The binder covered a largely hydrophobic surface on a polyketide cyclase/dehydrase from Mycosphaerellales, where aromatic and aliphatic side chains from helices, strands and loops lay alongside a few polar residues. The starting design was an 82-residue minibinder with three helices.

Target sequence: MPPFNSALISVHTTINAPPAKVRAFLLDFSNLPNWSKCQRIIDAISIERPTGNDDESSIVPGIEAQAGDIARVISRQAGEVRPVISENTPMRFGYKGSGMGFYVVHYWEFLPSPEGDGKTLLAHCEAFEGGLAFLNWRYGPLRGWIEGLFRGFNEDLKAGVEGS

Starting binder sequence: MSEYERELERRARRIGDELFEALVRKYRRLNPGSELTPEIIEAIRAFAKFLQKLFMQFALENEPSLDEVDSFGKQIINEVEA

All structures and binding outcomes described here came from computational prediction, not from measurement. Each trial made substitutions in the best binder so far, called the template, and was compared with it.

## Trial 1: Y27F

Binding to the target under Y27F was predicted to be impaired. Binder Y27, in helix 1, had rested against target F134. Phenylalanine kept the ring and removed only the hydroxyl, yet the variant could not be placed reliably on the target. The original contact did not explain this sensitivity, and the starting design remained the template.

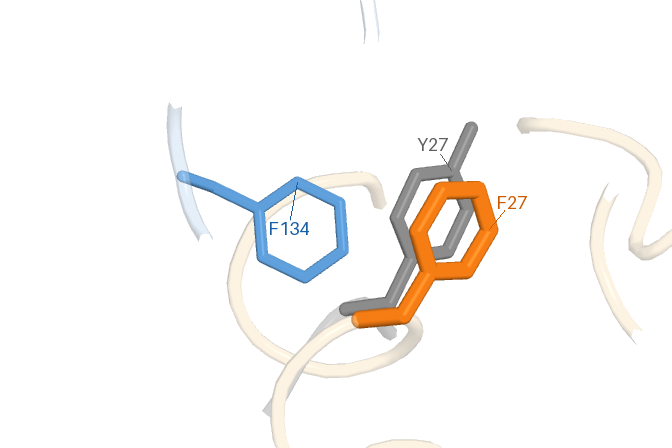
Y27F near target F134, with the old side chain in gray, the new one in orange and target residues in blue. These views use one predicted model apiece and draw its polar contacts as dashes; the discussion ignores those that don't recur across predictions.

## Trial 2: Y27I + F55Y

With Y27I + F55Y, the modelled association with the target seemed to hold. Binder I27 kept the contact with target F134 and also reached L132. In helix 2, F55 had made no stable contact, while Y55 grazed target L142, which binder I76 no longer met. Tyrosine at 27 was thus dispensable, at least alongside F55Y. The pair was not carried forward.

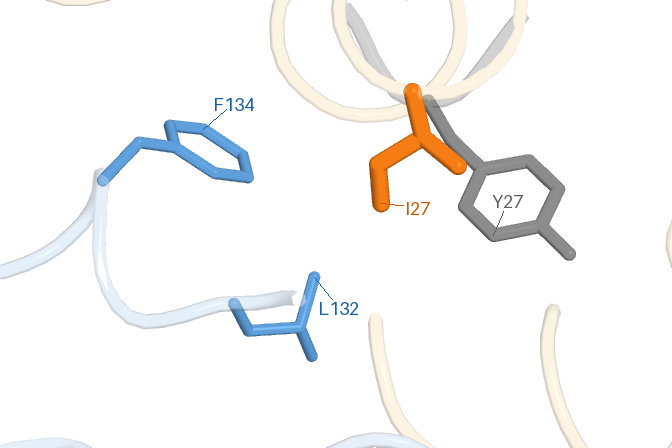
Y27I beside target L132 and F134, with the old binder laid onto the new pose.

## Trial 3: E79L

With E79L in place, predicted binding fell sharply. Binder E79, in helix 3, had lain against W137 in a target loop, and the leucine variant had no dependable binding pose. Although leucine often suits an aromatic neighbor, it cannot accept hydrogen bonds, which may have mattered beside this loop. E79 was retained.

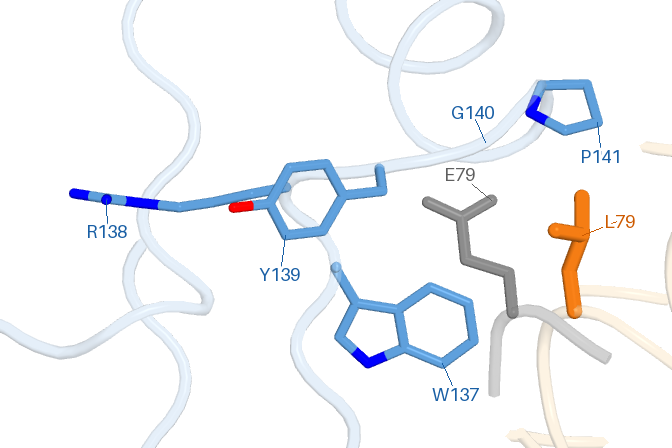
E79L beside the target segment from W137 to P141.

## Trial 4: E42L + F58R

E42L + F58R reduced computed target engagement relative to the template. Both positions were in helix 2, where E42 had only brushed target M100 and F58 had nestled against target L142 and W145. The variant's placement was uncertain. A charge introduced at that nonpolar patch was a plausible cause, but its effect could not be separated from E42L. Neither was kept.

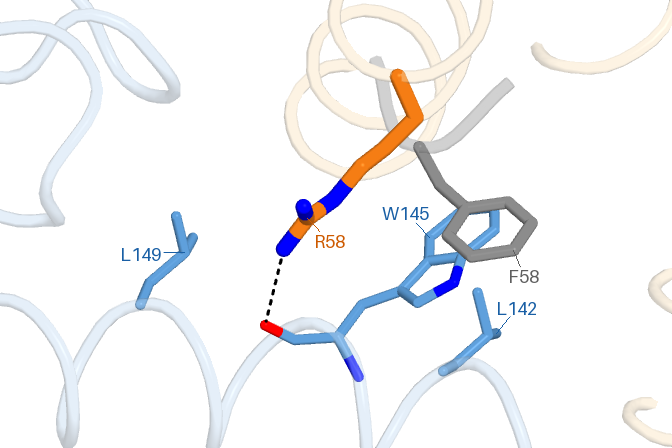
F58R near target L142, W145 and L149.

## Trial 5: L51K

L51K was predicted to be neutral for binding. In helix 2, L51 had contacted target W137, whereas K51 lay against target Y139, presumably through its aliphatic stem. Binder F50 gained target A78, F58 gained P141, and Q57 formed a hydrogen bond to the target R76 backbone, while binder I76 lost L142. These shifts apparently balanced out, and the template was unchanged.

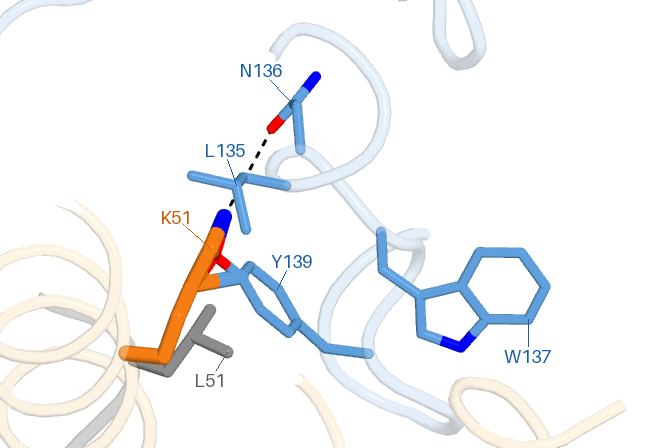
L51K near target L135, N136, W137 and Y139.

## Trial 6: E61D

Predicted binding under E61D was improved. Binder E61, in helix 2, had formed a hydrogen bond with target W145. Aspartate preserved it and added a salt bridge to target R76, while binder F47 gained contact with target F102. The shorter side chain may have held its carboxylate in a better position among these polar groups. This variant became the template.

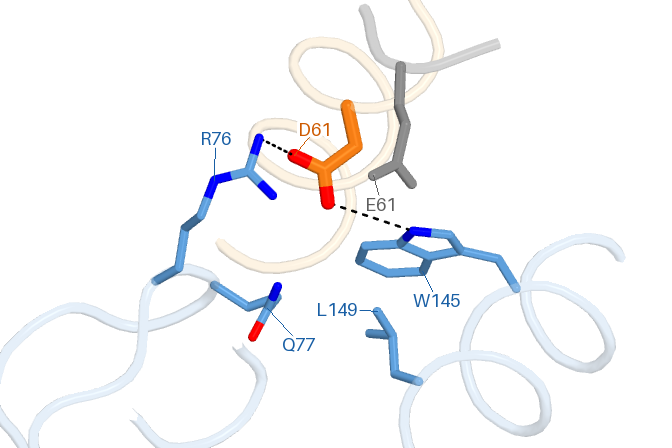
E61D with target R76, Q77, W145 and L149.

## Trial 7: E42W + E79V

With E42W + E79V, the computed association seemed to deteriorate severely. In the template, binder E42 had lightly touched target M100, and E79 had skimmed target W137, G140 and P141. No reliable pose emerged for the variant, which was discarded. The result echoed E79L in suggesting that nonpolar residues suited position 79 poorly, although the bulky W42 could also have contributed.

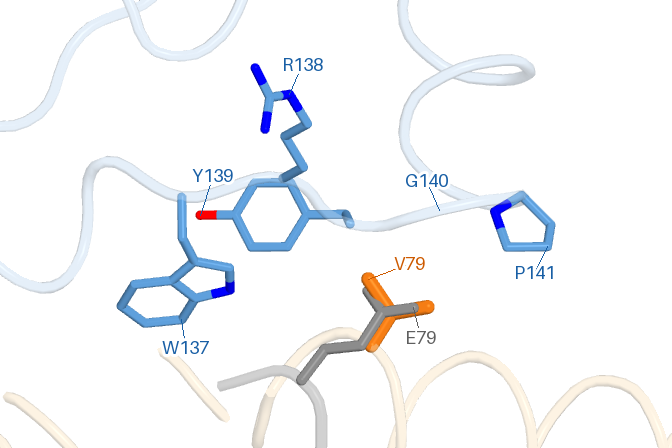
E79V beside the target loop containing W137, G140 and P141.

## Trial 8: F50W

With F50W in place, modelled binding rose. Binder F50, in helix 2, had covered the target strand residues F102 and V104. Tryptophan kept both and extended to target F128 and Y139, so the larger ring probably filled this aromatic region more completely. The gain came despite loss of the salt bridge between binder D61 and target R76. F50W joined E61D in the template.

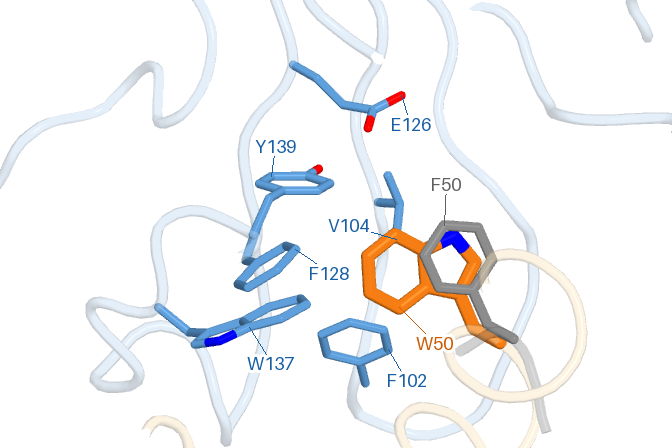
F50W among target F102, V104, E126, F128, W137 and Y139.

## Trial 9: F47I

F47I greatly reduced predicted target engagement. From helix 2, F47 had spanned target F102, F128, L132 and L135, but isoleucine reached only F128 and L132. Binder D61 also lost its hydrogen bond to target W145. Binder K53 gained contact with target A78, including a backbone hydrogen bond, without compensating. The site appeared to need the breadth of the ring, and F47 stayed.

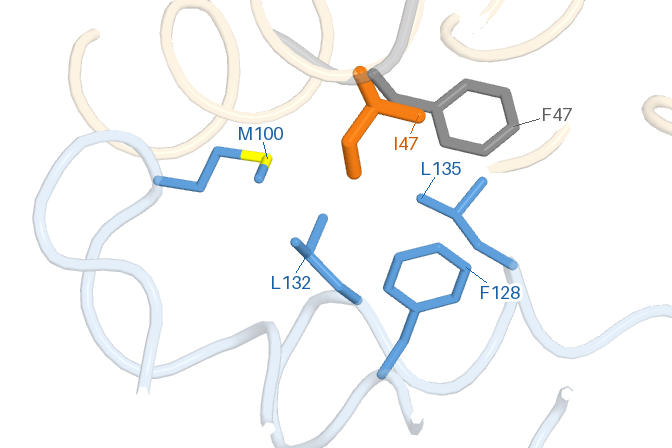
F47I near target M100, F128, L132 and L135, with the old binder laid onto the new pose.

## Trial 10: Q57F + D61E

Q57F + D61E was computed to be strongly destabilizing for binding. In helix 2, Q57 had touched target W145, and F57 added R76 and Q77. Binder D61 had been hydrogen-bonded to W145 and, in this template, salt-bridged to target R40, whereas E61 held no lasting contact. Binder W50 lost target F128 and Y139, and L54 also lost Y139. Undoing E61D probably contributed, though Q57F was not tested alone. The pair was dropped.

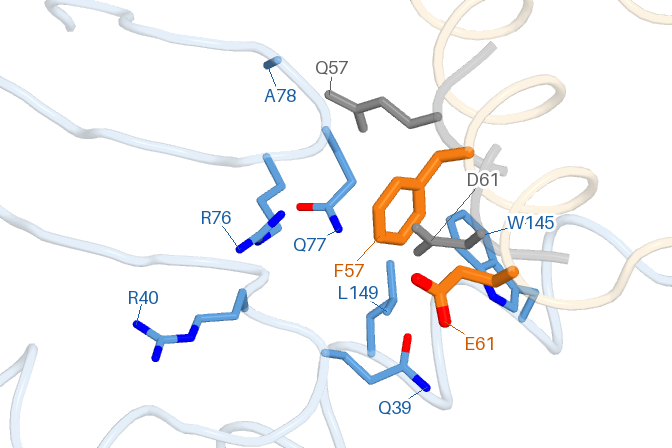
Q57F + D61E near target R40, R76, Q77 and W145.

## Trial 11: F72D

Binding under F72D was predicted to be severely impaired. Binder F72, in helix 3, had leaned on target P141, and the aspartate variant could not be positioned with confidence. Aromatic rings stack well against proline, and a small charged group probably gave up that fit, perhaps also disturbing the binder's own packing. The template kept F72.

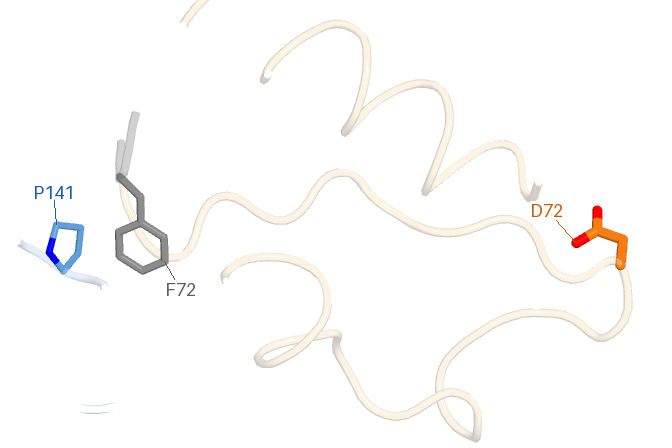
F72D near target P141, with the variant laid onto the earlier design's pose.

## Trial 12: L51I + F58Y

With L51I + F58Y, the predicted association seemed to weaken. Binder I51 maintained the contact with target W137 and added Y139. Y58 met target L142 and W145 as F58 had, but binder L54 lost L142. The added hydroxyl may have fitted poorly beside these nonpolar residues, although this trial could not assign the loss to either substitution. Neither was adopted.

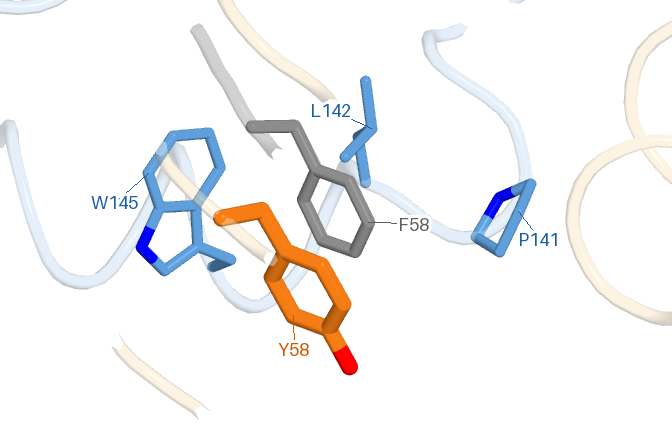
F58Y beside target P141, L142 and W145.

## Trial 13: R13D

With R13D in place, computed binding fell. Position 13, in helix 1, had no persistent target contact as either arginine or aspartate, so the interface offered no explanation. An indirect effect was possible, since aspartate reverses the charge and is a poorer helix former. R13 remained in the template.

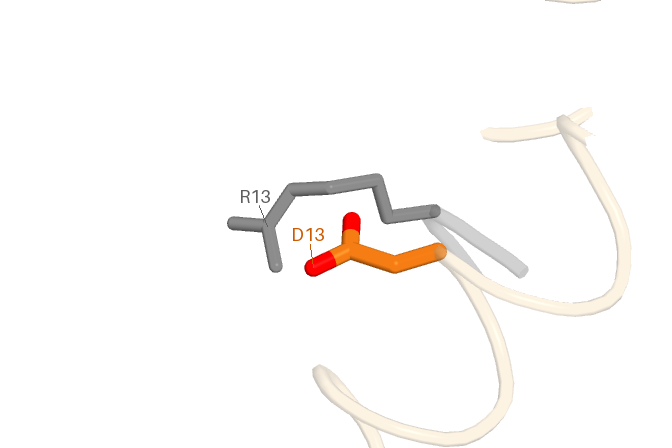
R13D, with no target residue close enough to be drawn.

## Trial 14: L30E

Modelled target engagement was lower with L30E than with the template. Binder L30, in helix 1, had sat against target F134, which glutamate only grazed. Binder L23 lost target L135, and W50 lost F128 and Y139. Binder D61 regained its salt bridge to target R76 and E79 settled against W137 and G140, but this did not offset the losses. A carboxylate probably made a poor partner for the F134 ring, and L30 was kept.

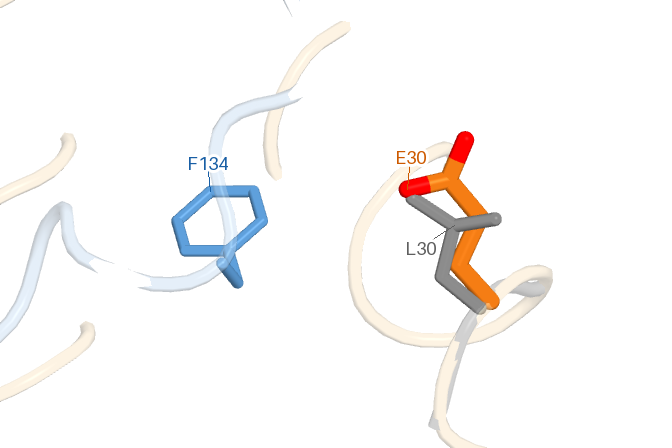
L30E beside target F134, with the old binder laid onto the new pose.

## Trial 15: L23K + A46R

L23K + A46R was predicted to destabilize binding greatly. Binder L23 in helix 1 had contacted target L135, and A46 in helix 2 had contacted target F102. The variant yielded no trustworthy pose. Both substitutions put long, charged side chains against hydrophobic partners, so either or both could have been responsible. The template was left as it stood.

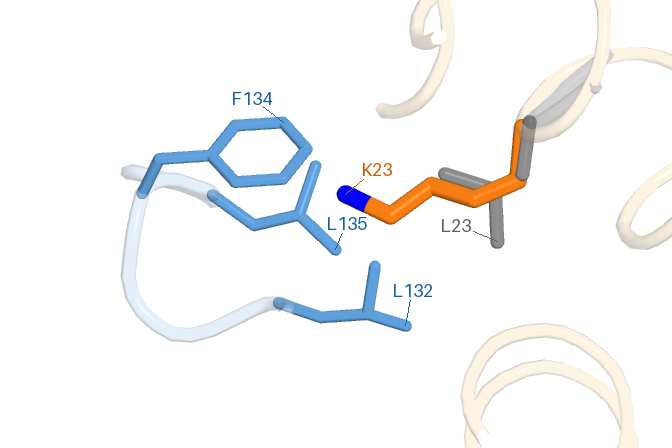
L23K near target L132, F134 and L135, with the variant laid onto the earlier design's pose.

## Trial 16: L23A + L51I

Computed binding under L23A + L51I was improved. Binder A23 only brushed target F134 and L135, where leucine had pressed against L135, and I51 preserved the contact with target W137. Binder K26 gained a hydrogen bond to the target L135 backbone, E39 reached M100 and W50 reached E126, while L54 lost Y139. The smaller residue at 23 may have let helix 1 settle differently, but neither substitution was isolated. Both entered the template.

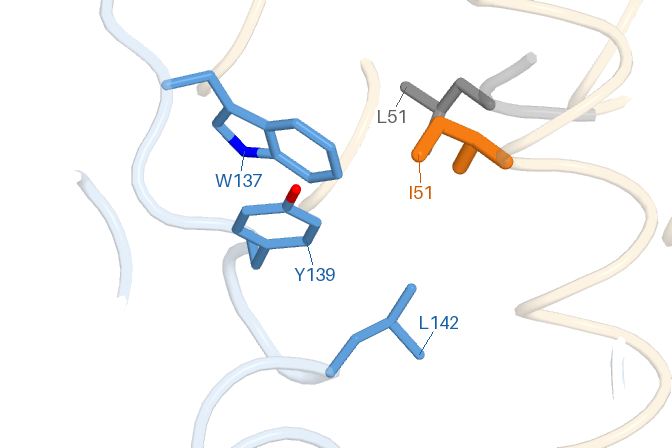
L51I near target W137, Y139 and L142.

## Trial 17: K26A + F58Y

With K26A + F58Y, the modelled association seemed to deteriorate markedly. Binder K26, in helix 1, had lain along target F134 and hydrogen-bonded to the L135 backbone. Alanine lost the bond and scarcely reached F134, while Y58 retained target L142 and W145. Binder I51 gained target Y139, but I44 lost F134, F47 lost W137 and W50 lost E126. Removing the lysine plausibly added to any cost of F58Y, and neither was carried forward.

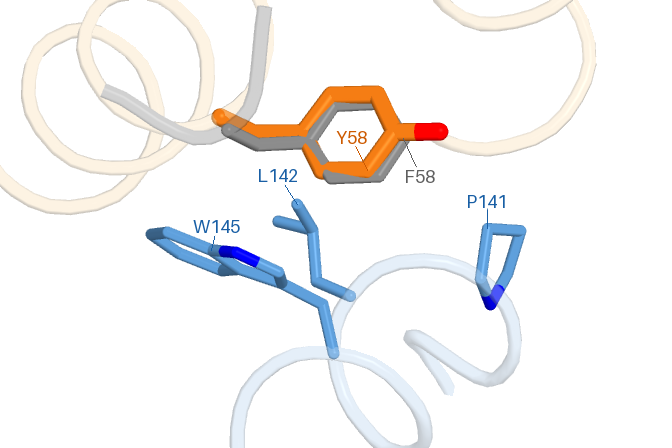
F58Y with target P141, L142 and W145.

## Trial 18: I44L + F58Y

With I44L + F58Y in place, predicted binding fell. Both helix 2 positions kept their target partners, F134 for L44 and L142 and W145 for Y58. Elsewhere, binder E39 lost target M100, W50 lost E126, and D61 lost its hydrogen bond to W145. Every variant containing F58Y had fared worse, which cast suspicion on the hydroxyl, although it was never tested alone. The template was unchanged.

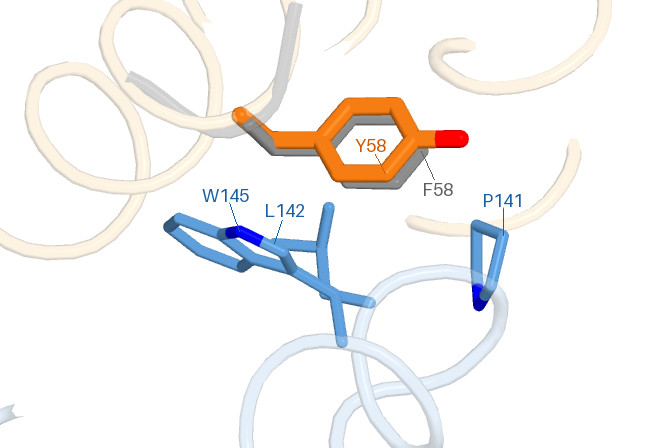
F58Y close to target P141, L142 and W145.

## The final design and the target's preferences

The best design came from trial 16 and carried L23A + F50W + L51I + E61D. It was predicted to bind far better than the starting design, with a confidently modelled interface.

Final binder sequence: MSEYERELERRARRIGDELFEAAVRKYRRLNPGSELTPEIIEAIRAFAKWIQKLFMQFALDNEPSLDEVDSFGKQIINEVEA

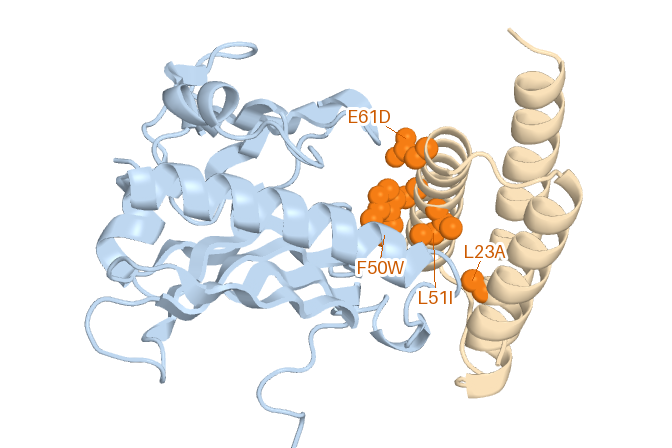
The whole final complex, with the target in pale blue, the binder in pale orange and side chains that differ from the start as orange spheres.

The predictions favored broad aromatic side chains on helix 2: F47 against target F128, L135 and W137, W50 against V104, E126, F128 and Y139, and F58 against L142 and W145. On either side, they favored nonpolar cover for target F134, supplied by binder Y27, L30 and I44, and for target P141, supplied by binder F72 and I76. Position 51 was more permissive, accepting leucine, lysine or, alongside alanine at 23, isoleucine.

The favored polar residues were those that reached hydrogen-bonding partners in the final model. Binder D61 bonded to target W145, E79 to W137 and the G140 backbone, and K26 to the L135 backbone.

The predictions argued against shrinking F47, placing acidic residues at 13, 30 or 72, and making the substitutions Y27F or E79L. With less certainty, because they were tested only in pairs, they also disfavored basic residues at 23, 46 or 58, tyrosine at 58, and loss of the lysine at 26.